# Fitting an antibody Fv to a YpoC-like helical surface

The site on this YpoC-like domain-containing protein from Bacillaceae poses a mixed chemical problem. Its helices present carboxylates and amides beside aliphatic and aromatic side chains, so a binder has to cover nonpolar surface without leaving polar groups buried and unpaired.

Target sequence: MSKPNSVEYQRYFAEWIQLKGHLVLSFKVKNDARNELMEQGINLLTVIIDNATGITPINFSDRITFIKQNKNNYTAFRQLDELFKEMKKKIAVMLILKK

Starting Fv: VH: QVQLVQSGAEVKKPGSSVKVSCKASGGSSSYSAYSWVRQAPGQGLEWMGWIVPAFGTTNYAQKFQGRVIITADESSNTAYMELNSLKSEDTAVYYCAKTKPADVVLPAGGGQIILEIWGQGTMVTVSS VL: DIVLTQTPLSLPVSLGDQASISCRSSQSVRRVLGDSQLHWYLQKPGQSPKLLIYKASKRASGVPDRFSGSGSGTDFTLKISRVEAEDLGVYFCSQSNPSPPLTFGAGTKLELK

A model of the two together, with the target as the first chain:
Amino acid sequence: MSKPNSVEYQRYFAEWIQLKGHLVLSFKVKNDARNELMEQGINLLTVIIDNATGITPINFSDRITFIKQNKNNYTAFRQLDELFKEMKKKIAVMLILKK
Amino acid sequence: QVQLVQSGAEVKKPGSSVKVSCKASGGSSSYSAYSWVRQAPGQGLEWMGWIVPAFGTTNYAQKFQGRVIITADESSNTAYMELNSLKSEDTAVYYCAKTKPADVVLPAGGGQIILEIWGQGTMVTVSS
Amino acid sequence: DIVLTQTPLSLPVSLGDQASISCRSSQSVRRVLGDSQLHWYLQKPGQSPKLLIYKASKRASGVPDRFSGSGSGTDFTLKISRVEAEDLGVYFCSQSNPSPPLTFGAGTKLELK
């Protein structure tokens, strides 16, 4: 299985930005889509991690457990966004070092 | 309960196109993807691609890239699959299926494709 | 693409038998959260496929507990503890790890002796 290149990682994070826009609205109006969209965000994060050989967020197990258990909680959404930011930074470093 | 109803059987000549519809009833989520899967007579299942209606984004299996167009109309809860430049080997039953909403990701991510609900299938016969 | 190999391709049974169907993937389908992206469908004669088991071991809504799935990584098994007439048909395994394409096994036909 080939690793994603720089362009493919940019697409993953662009998809998070699009999904995050829907999540912001969903939390603002507190509608039933919050759980569904949070699950999709969690799935997208795990796709990124699965393709980023050996790179995981700090304390990922504890952080993702809290997020999965609190999907209607705005704090969990903010923590999910922090996981995406952390992965984006780590992948950017990885791609630079492999040049 | 979500149900998927597909358009009726079609007989087509080689070189033509077919467009199959798949209408969801029972309160389907727009964040759940429609997948299209085909099955040639006596053969197994072959995934063709998907669309997430809420995002309008698509992903196609490489085999069908350039020949398949998958669209969705949220206002009518209907997805469409159009297959162009038909050949005799395209003779198959074409299924639409919806994923579990929580398991779908946007197209570049791929992710967890679990086909929870299936349409009844549409037979497309390509013969001269 | 990840290749799924099902065995046997045909499984003749008597009603009331236990049945066991194997699916082996060419690569691990385990995700970072530990779940395996291996799913099972049943296609009864003349019908569309129906989801039975997802993520290796979770039963879909309305699926009787005589169906169970097990395995991890590359080797997976679907078991039926007591086969009933309504269980006859073709069983497909499927995977979606972590990117398309979705692939299916060739199928196992469960049929009466």
């Amino acid at each position: 299985m080939s690793k994603p290149n720089s362009v493919e990682y940019q697409r993953y994070f662009a998809e998070w930005i699009q999904l995050k826009g829907h999540l912001v609205l969903s939390f603002k109006v507190k509608n039933d889509a919050r759980n569904e969209l949070m699950e999709q965000g969690i799935n997208l994060l795990t796709v990124i991690i699965d393709n980023a050989t050996g790179i995981t967020p700090i304390n990922f197990s504890d952080r993702i457990t809290f997020i999965k258990q609190n999907k209607n909680n705005y704090t969990a959404f903010r923590q999910l966004d922090e996981l995406f930011k952390e992965m984006k930074k780590k992948i950017a470093v990885m791609l630079i070092l492999k040049k | 309960q979500v149900q998927l109803v597909q358009s009726g059987a079609e007989v087509k000549k080689p070189g033509s196109s077919v467009k199959v519809s798949c209408k969801a009833s029972g309160g389907s989520s727009s964040y759940s993807a429609y997948s299209w899967v085909r099955q040639a007579p006596g053969q197994g299942l072959e995934w063709m691609g998907w669309i997430v209606p809420a995002f309008g984004t698509t992903n196609y299996a490489q085999k069908f890239q350039g020949r398949v167009i998958i669209t969705a109309d949220e206002s009518s809860n209907t997805a469409y699959m159009e297959l162009n430049s038909l050949k005799s080997e395209d003779t198959a039953v074409y299924y639409c299926a919806k994923t579990k909403p929580a398991d779908v990701v946007l197209p570049a991510g791929g992710g967890q494709i679990i086909l929870e609900i299936w349409g009844q299938g549409t037979m497309v016969t390509v013969s001269s | 693409d990840i290749v799924l190999t099902q065995t046997p391709l045909s499984l003749p049974v008597s009603l009331g038998d236990q049945a066991s169907i194997s699916c082996r993937s060419s690569q691990s389908v385990r995700r970072v959260l530990g779940d395996s992206q291996l799913h099972w469908y049943l296609q009864k004669p003349g019908q569309s496929p129906k989801l039975l088991i997802y993520k290796a071991s979770k039963r879909a809504s309305g699926v009787p507990d005589r169906f169970s799935g097990s395995g991890s990584g590359t080797d997976f098994t679907l078991k039926i503890s007591r086969v009933e007439a309504e269980d006859l048909g073709v069983y497909f395994c499927s995977q979606s790890n972590p990117s398309p394409p979705l692939t299916f096994g060739a199928g196992t036909k469960l049929e009466l002796k």

All structures and binding changes here are computational predictions, not experimental observations. Binder residues carry H: or L: for the heavy or light chain, target residues have no prefix, and numbering is sequential along each chain.

At the start, CDR-H1 and CDR-H2 meet around His22, CDR-H3 reaches from Glu15 to Gln40 and Asn43, and CDR-L1 covers Thr46, Asp50 and Phe60.

## H:p.Ala102Ser/L:p.Leu33Asp

As long as H:p.Ala102Ser/L:p.Leu33Asp is included, the binder is predicted to fall far short of the starting design, which remains the running best. In CDR-H3, H:Ala102 rests against Glu39, its backbone hydrogen-bonded to Asn43. In CDR-L1, L:Leu33 lies on Thr46, Phe60 and Ile64. The variant has no reliable bound structure. A carboxylate on that largely nonpolar patch is a plausible cause, but neither mutation is tested alone.

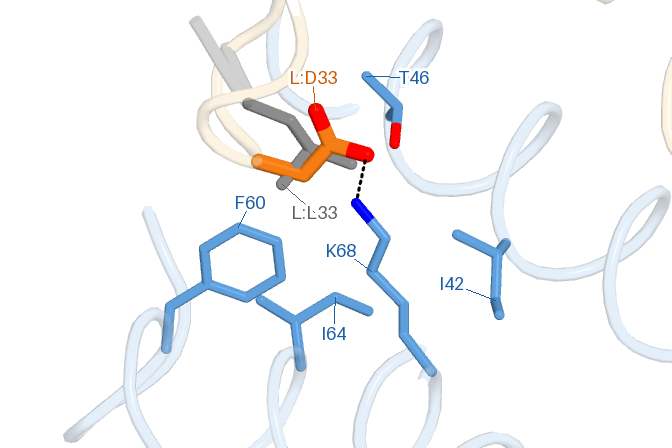
L:p.Leu33Asp, with the old side chain gray, the new one orange, and target residues including Thr46, Phe60 and Ile64 blue. The close-ups each come from a single predicted structure, whose polar contacts are dashed; only those that persist from model to model count as bonds in the text.

## L:p.Gln27Gly

Checked in silico, L:p.Gln27Gly looks like a downgrade from the running best. L:Gln27 in CDR-L1 has no lasting contact with the target, yet the variant cannot be placed with confidence. Contacts do not explain this, though glycine may loosen the loop.

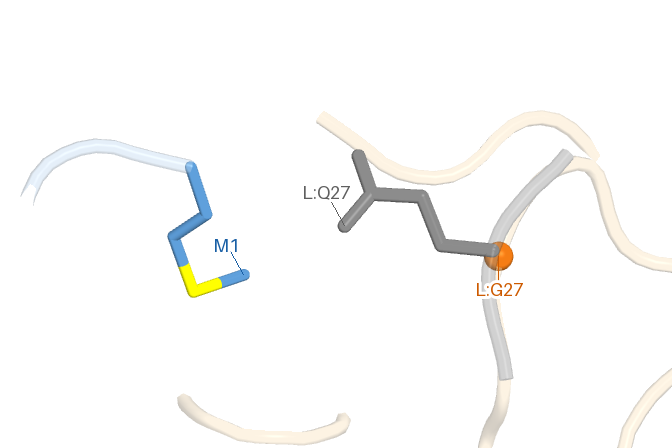
L:p.Gln27Gly with target Met1.

## L:p.Val32Thr

The binder bearing L:p.Val32Thr is predicted to stick to the target better than the running best. L:Val32 in CDR-L1 touches Thr46, Ile49, Asp50 and Phe60, with a backbone hydrogen bond to Asp50. Threonine retains that bond and the Ile49 contact, and its hydroxyl also bonds to Asp50. A similar shape with a polar group may suit this acidic edge, although the bonds from H:Ser29 to Glu36 and H:Gly109 to Glu15 disappear. The mutation is carried forward.

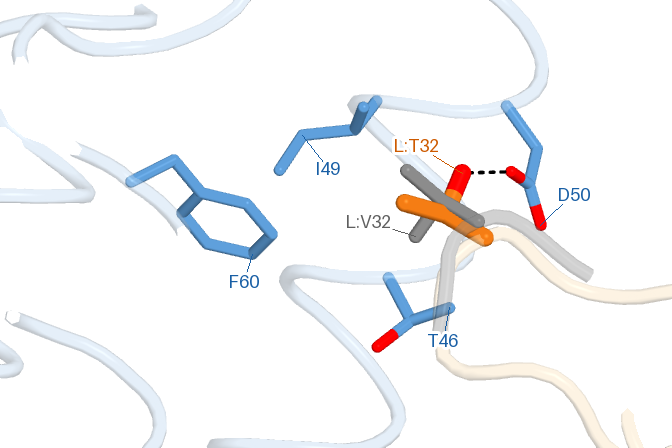
L:p.Val32Thr with target Thr46, Ile49, Asp50 and Phe60.

## H:p.Ala108Ser

With H:p.Ala108Ser, the complex is expected to form less readily than with the running best. H:Ala108 in CDR-H3 leans on Arg11 and bonds to Glu15 through its backbone. Serine instead lies against Glu15 and bonds through its side chain. H:Ser29 regains its bond to Glu36, but H:Phe55 loses its Leu19 contact and backbone bond to Gln18, and H:Val104 its backbone bond to Asn43. These wider losses may outweigh the new bonds. Alanine stays.

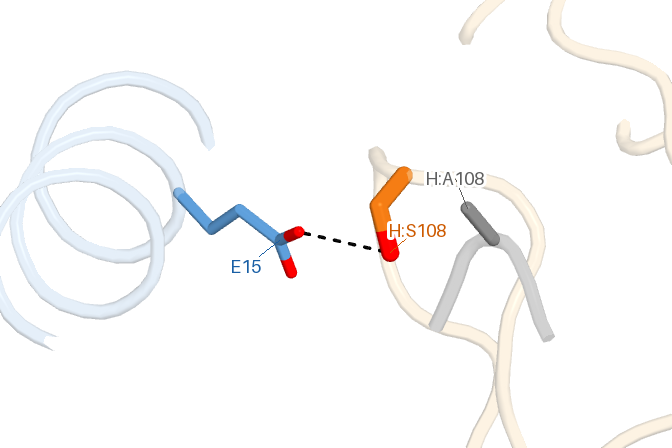
H:p.Ala108Ser with target Glu15, the old binder superposed on the new pose.

## H:p.Leu106Phe/L:p.Lys58Asn

As long as it includes H:p.Leu106Phe/L:p.Lys58Asn, the binder is predicted to underperform the running best. H:Leu106 in CDR-H3 contacts Glu15, and phenylalanine reaches Leu19 as well. Neither lysine nor asparagine at L:58 in CDR-L2 engages the target steadily. The contacts do not account for the decline, and both mutations are dropped with their effects unseparated.

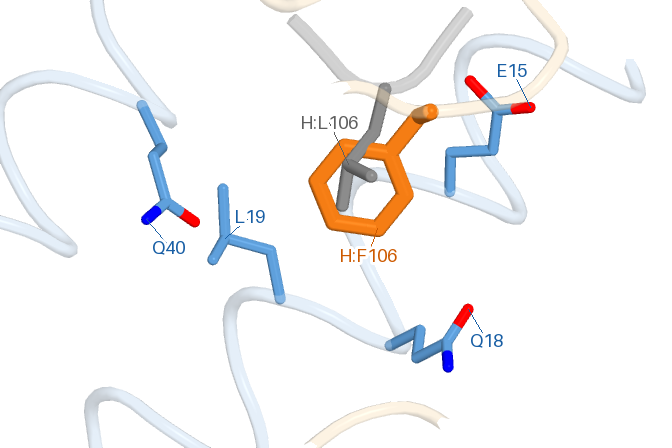
H:p.Leu106Phe with target Glu15, Gln18, Leu19 and Gln40.

## H:p.Phe55Arg

An in silico check of H:p.Phe55Arg points to a large downgrade from the running best. H:Phe55 in CDR-H2 lies across Gln18, Leu19 and His22, with a backbone bond to Gln18. Arginine yields no dependable binding geometry. A flexible, charged chain probably substitutes poorly for a flat ring against this helix, and phenylalanine stays.

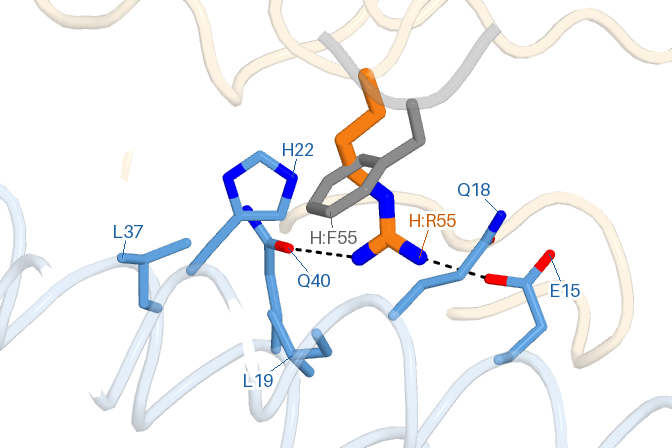
H:p.Phe55Arg with target residues including Gln18, Leu19 and His22.

## H:p.Ala102Gly/H:p.Val104Ile

The binder bearing H:p.Ala102Gly/H:p.Val104Ile is modelled as holding the target better than the running best. In CDR-H3, glycine gives up alanine's contact with Glu39 but keeps the backbone bond to Asn43. Isoleucine preserves valine's contact with Gln40 and packs against Asn43, where valine has a backbone bond.

Elsewhere, H:Ser29 bonds to Glu36 again and H:Leu106 reaches Val47. The backbone bonds from H:Phe55 to Gln18 and H:Pro101 to Gln40 go, as does the contact of H:Val105 with Asn43. A freer backbone and a longer side chain may help the loop settle, but neither can take the credit alone. Both are carried forward.

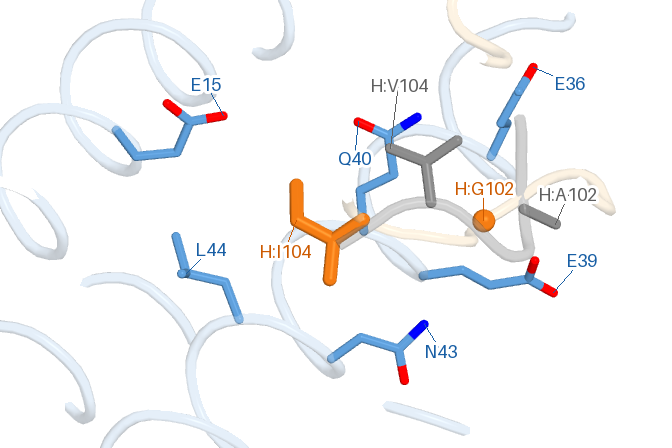
H:p.Ala102Gly/H:p.Val104Ile with target residues including Glu39, Gln40, Asn43 and Leu44.

## H:p.Tyr31Arg

With H:p.Tyr31Arg, the complex is predicted to form far less readily than with the running best. H:Tyr31 in CDR-H1 nestles against His22, Ala33 and Leu37, bonding to His22 through its hydroxyl and Gln40 through its backbone. The arginine variant finds no convincing placement. Arginine can donate hydrogen bonds, but probably cannot reproduce this combination of ring packing and a fixed polar tip. Tyrosine stays.

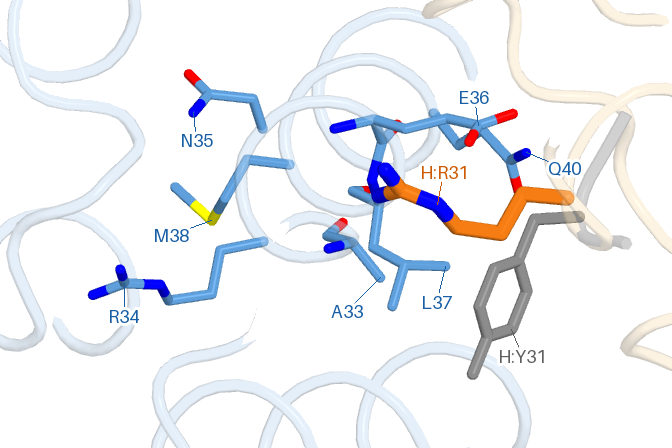
H:p.Tyr31Arg superposed on the earlier design's pose, with target residues including Ala33, Leu37 and Gln40.

## L:p.Pro98Leu

With L:p.Pro98Leu included, the binder is expected to track the running best closely. L:Pro98 in CDR-L3 sits against Val47, whereas leucine only grazes Met1. This suggests that the proline contact is dispensable, but the exchange brings no clear gain and is not kept.

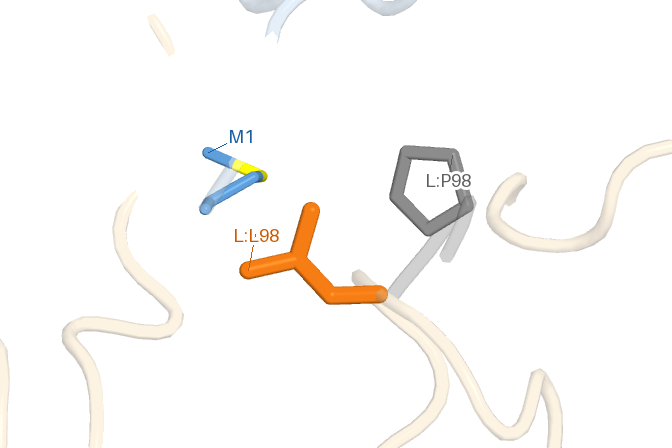
L:p.Pro98Leu with target Met1, the old binder superposed on the new pose.

## L:p.Arg31Trp

Checked computationally, L:p.Arg31Trp looks like a severe downgrade from the running best. L:Arg31 in CDR-L1 runs along Thr46 and Asp50, and in the starting design it forms a salt bridge with Asp50. With tryptophan, the bound arrangement is uncertain. Losing positive charge near an acid, adding a rigid indole, or both could be responsible. Arginine stays.

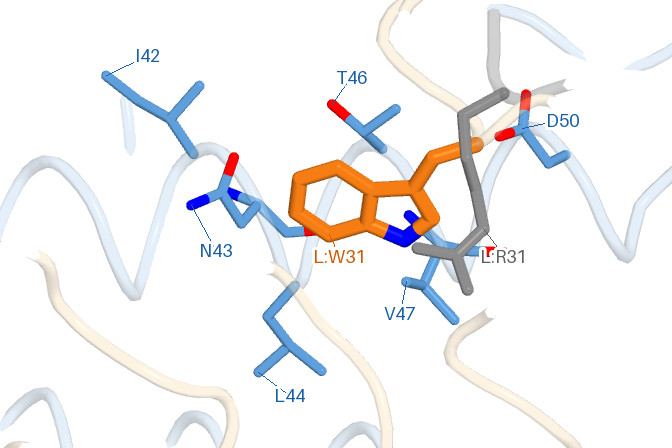
L:p.Arg31Trp superposed on the earlier design's pose, with target residues including Thr46, Val47 and Asp50.

## H:p.Phe55Thr/L:p.Thr32Lys

The binder bearing H:p.Phe55Thr/L:p.Thr32Lys is predicted to stick less well than the running best. Threonine at H:55 only brushes Gln18 and His22, where phenylalanine packs. Lysine at L:32 lies against Ile49 and Asp50 and keeps the backbone bond to Asp50, but the side-chain bond goes with no salt bridge in its place. L:Leu33 also loses Ile64. Removing the ring is a plausible cost, though the pair does not isolate it. Neither mutation is kept.

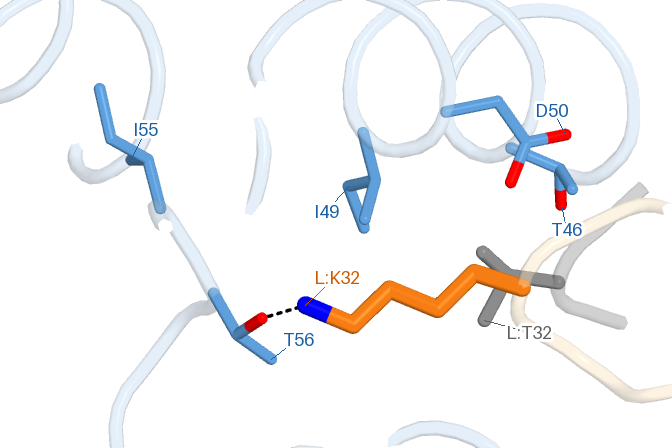
L:p.Thr32Lys with target residues including Thr46, Ile49 and Asp50.

## L:p.Thr32Ile

With L:p.Thr32Ile, the modelled complex forms about as readily as with the running best. Isoleucine loses the hydroxyl bond to Asp50, keeps the backbone bond, and rests on Thr46, Ile49 and Asp50, while L:Leu33 loses Ile64. Added packing may offset the missing bond, so the hydroxyl appears to be just one way of serving this position. Threonine stays.

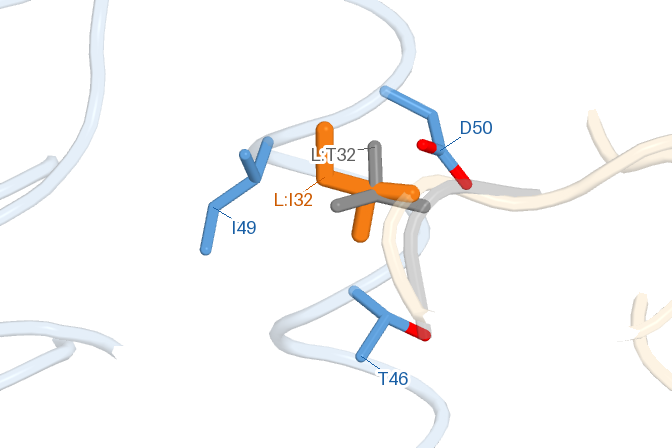
L:p.Thr32Ile with target Thr46, Ile49 and Asp50.

## H:p.Phe55Ile

As long as H:p.Phe55Ile is present, predicted binding falls far below that of the running best. Phenylalanine covers Gln18 and His22, while isoleucine gives no trustworthy complex and is dropped. Nonpolar character alone seems insufficient, and a preference for the ring fits the arginine and threonine variants too. Why the threonine-containing pair suffers less is unclear.

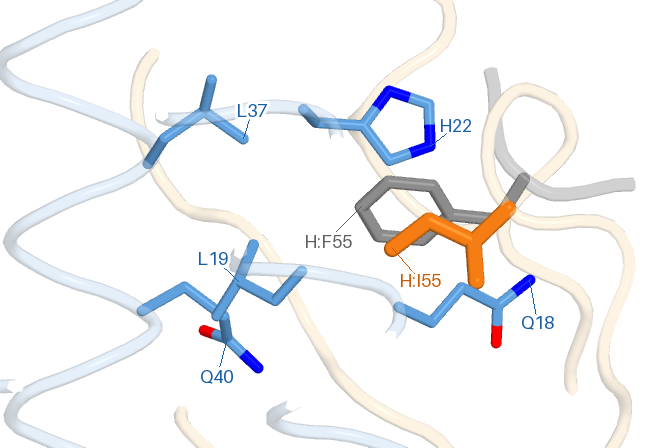
H:p.Phe55Ile with target residues including Gln18, Leu19 and His22.

## H:p.Gln112Leu

Checked in silico, H:p.Gln112Leu looks like an upgrade on the running best. H:Gln112 in CDR-H3 hydrogen-bonds to Asn43 in the starting design, but by now hardly reaches it. Leucine fits against both Asn43 and Val47, although L:Leu33 loses Ile64. The gain plausibly comes from exchanging an underused amide for a side chain that covers nonpolar surface. The mutation is carried forward.

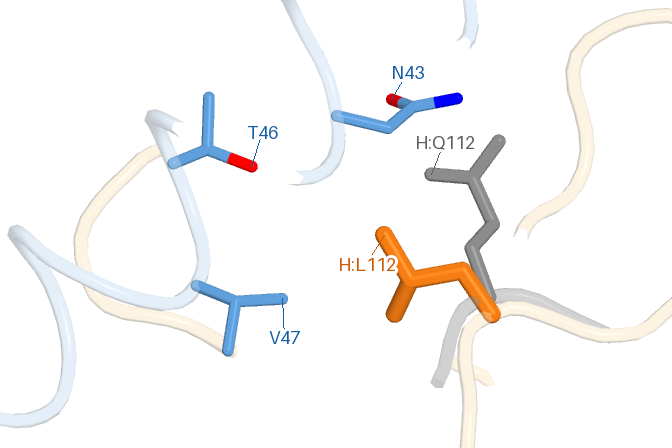
H:p.Gln112Leu with target Asn43, Thr46 and Val47.

## H:p.Pro101Leu

The binder bearing H:p.Pro101Leu is expected to hold the target far more weakly than the running best. H:Pro101 in CDR-H3 rests on Glu36, and the leucine variant has no well-defined bound position. A branched, nonpolar side chain may fit poorly beside this carboxylate. Proline stays.

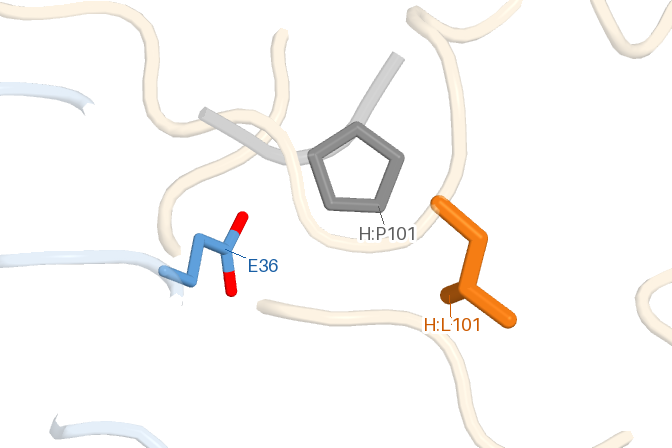
H:p.Pro101Leu superposed on the earlier design's pose, with target Glu36.

## H:p.Pro101Lys

With H:p.Pro101Lys, the complex is predicted to form about as readily as with the running best. Lysine lies against Glu36 as proline does, without a salt bridge. Proline's rigidity therefore seems unnecessary, and leucine's penalty more likely reflects its shape or hydrophobicity. Lysine is not carried forward.

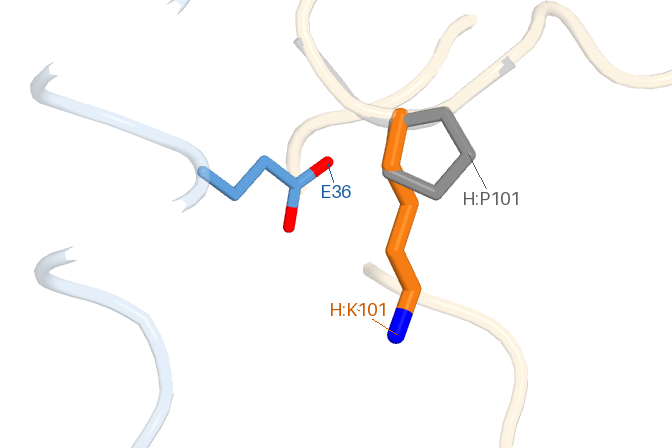
H:p.Pro101Lys with target Glu36.

## The resulting design

The best design overall carries H:p.Ala102Gly/H:p.Val104Ile/H:p.Gln112Leu/L:p.Val32Thr. It is predicted to bind far better than the start, with a confidently modelled interface.

Final Fv: VH: QVQLVQSGAEVKKPGSSVKVSCKASGGSSSYSAYSWVRQAPGQGLEWMGWIVPAFGTTNYAQKFQGRVIITADESSNTAYMELNSLKSEDTAVYYCAKTKPGDIVLPAGGGLIILEIWGQGTMVTVSS VL: DIVLTQTPLSLPVSLGDQASISCRSSQSVRRTLGDSQLHWYLQKPGQSPKLLIYKASKRASGVPDRFSGSGSGTDFTLKISRVEAEDLGVYFCSQSNPSPPLTFGAGTKLELK

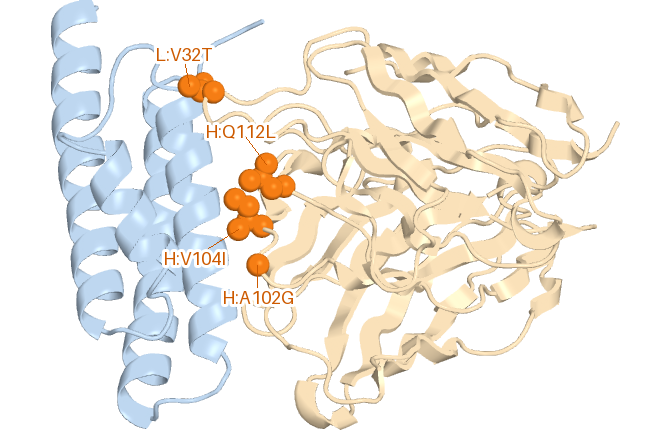
The whole final complex, with the target pale blue, the binder pale orange, and side chains that differ from the start as orange spheres.

## What this target wants from a binder

Around His22, the predictions favor aromatic side chains: H:Tyr31 to bond with the histidine and cover Ala33 and Leu37, and H:Phe55 to lie over Gln18 and His22.

From Gln40 to Val47, they favor backbone hydrogen bonds combined with aliphatic packing. The backbones of H:Gly102 and H:Asp103 bond to Asn43 and Gln40 respectively. H:Ile104 covers Gln40, Asn43 and Leu44, and H:Leu112 covers Asn43 and Val47. The glycine and isoleucine are supported only as a pair. Beside Glu36, H:101 accepts proline or lysine.

In CDR-L1, the predictions favor keeping L:Arg31, which bonds to Thr46, and probably a nonpolar L:33 against Thr46 and Phe60. Threonine and isoleucine serve about equally at L:32. The recurring feature there is the backbone bond to Asp50, which persists in the final model even though the hydroxyl bond does not.

The predictions argue against arginine at either aromatic position, isoleucine at H:55, leucine at H:101, tryptophan at L:31 and, less certainly, aspartate at L:33. Serine at H:108 and glycine at L:27 are also disfavored: a new hydrogen bond need not improve predicted binding, and a residue without steady target contact is not always free to change.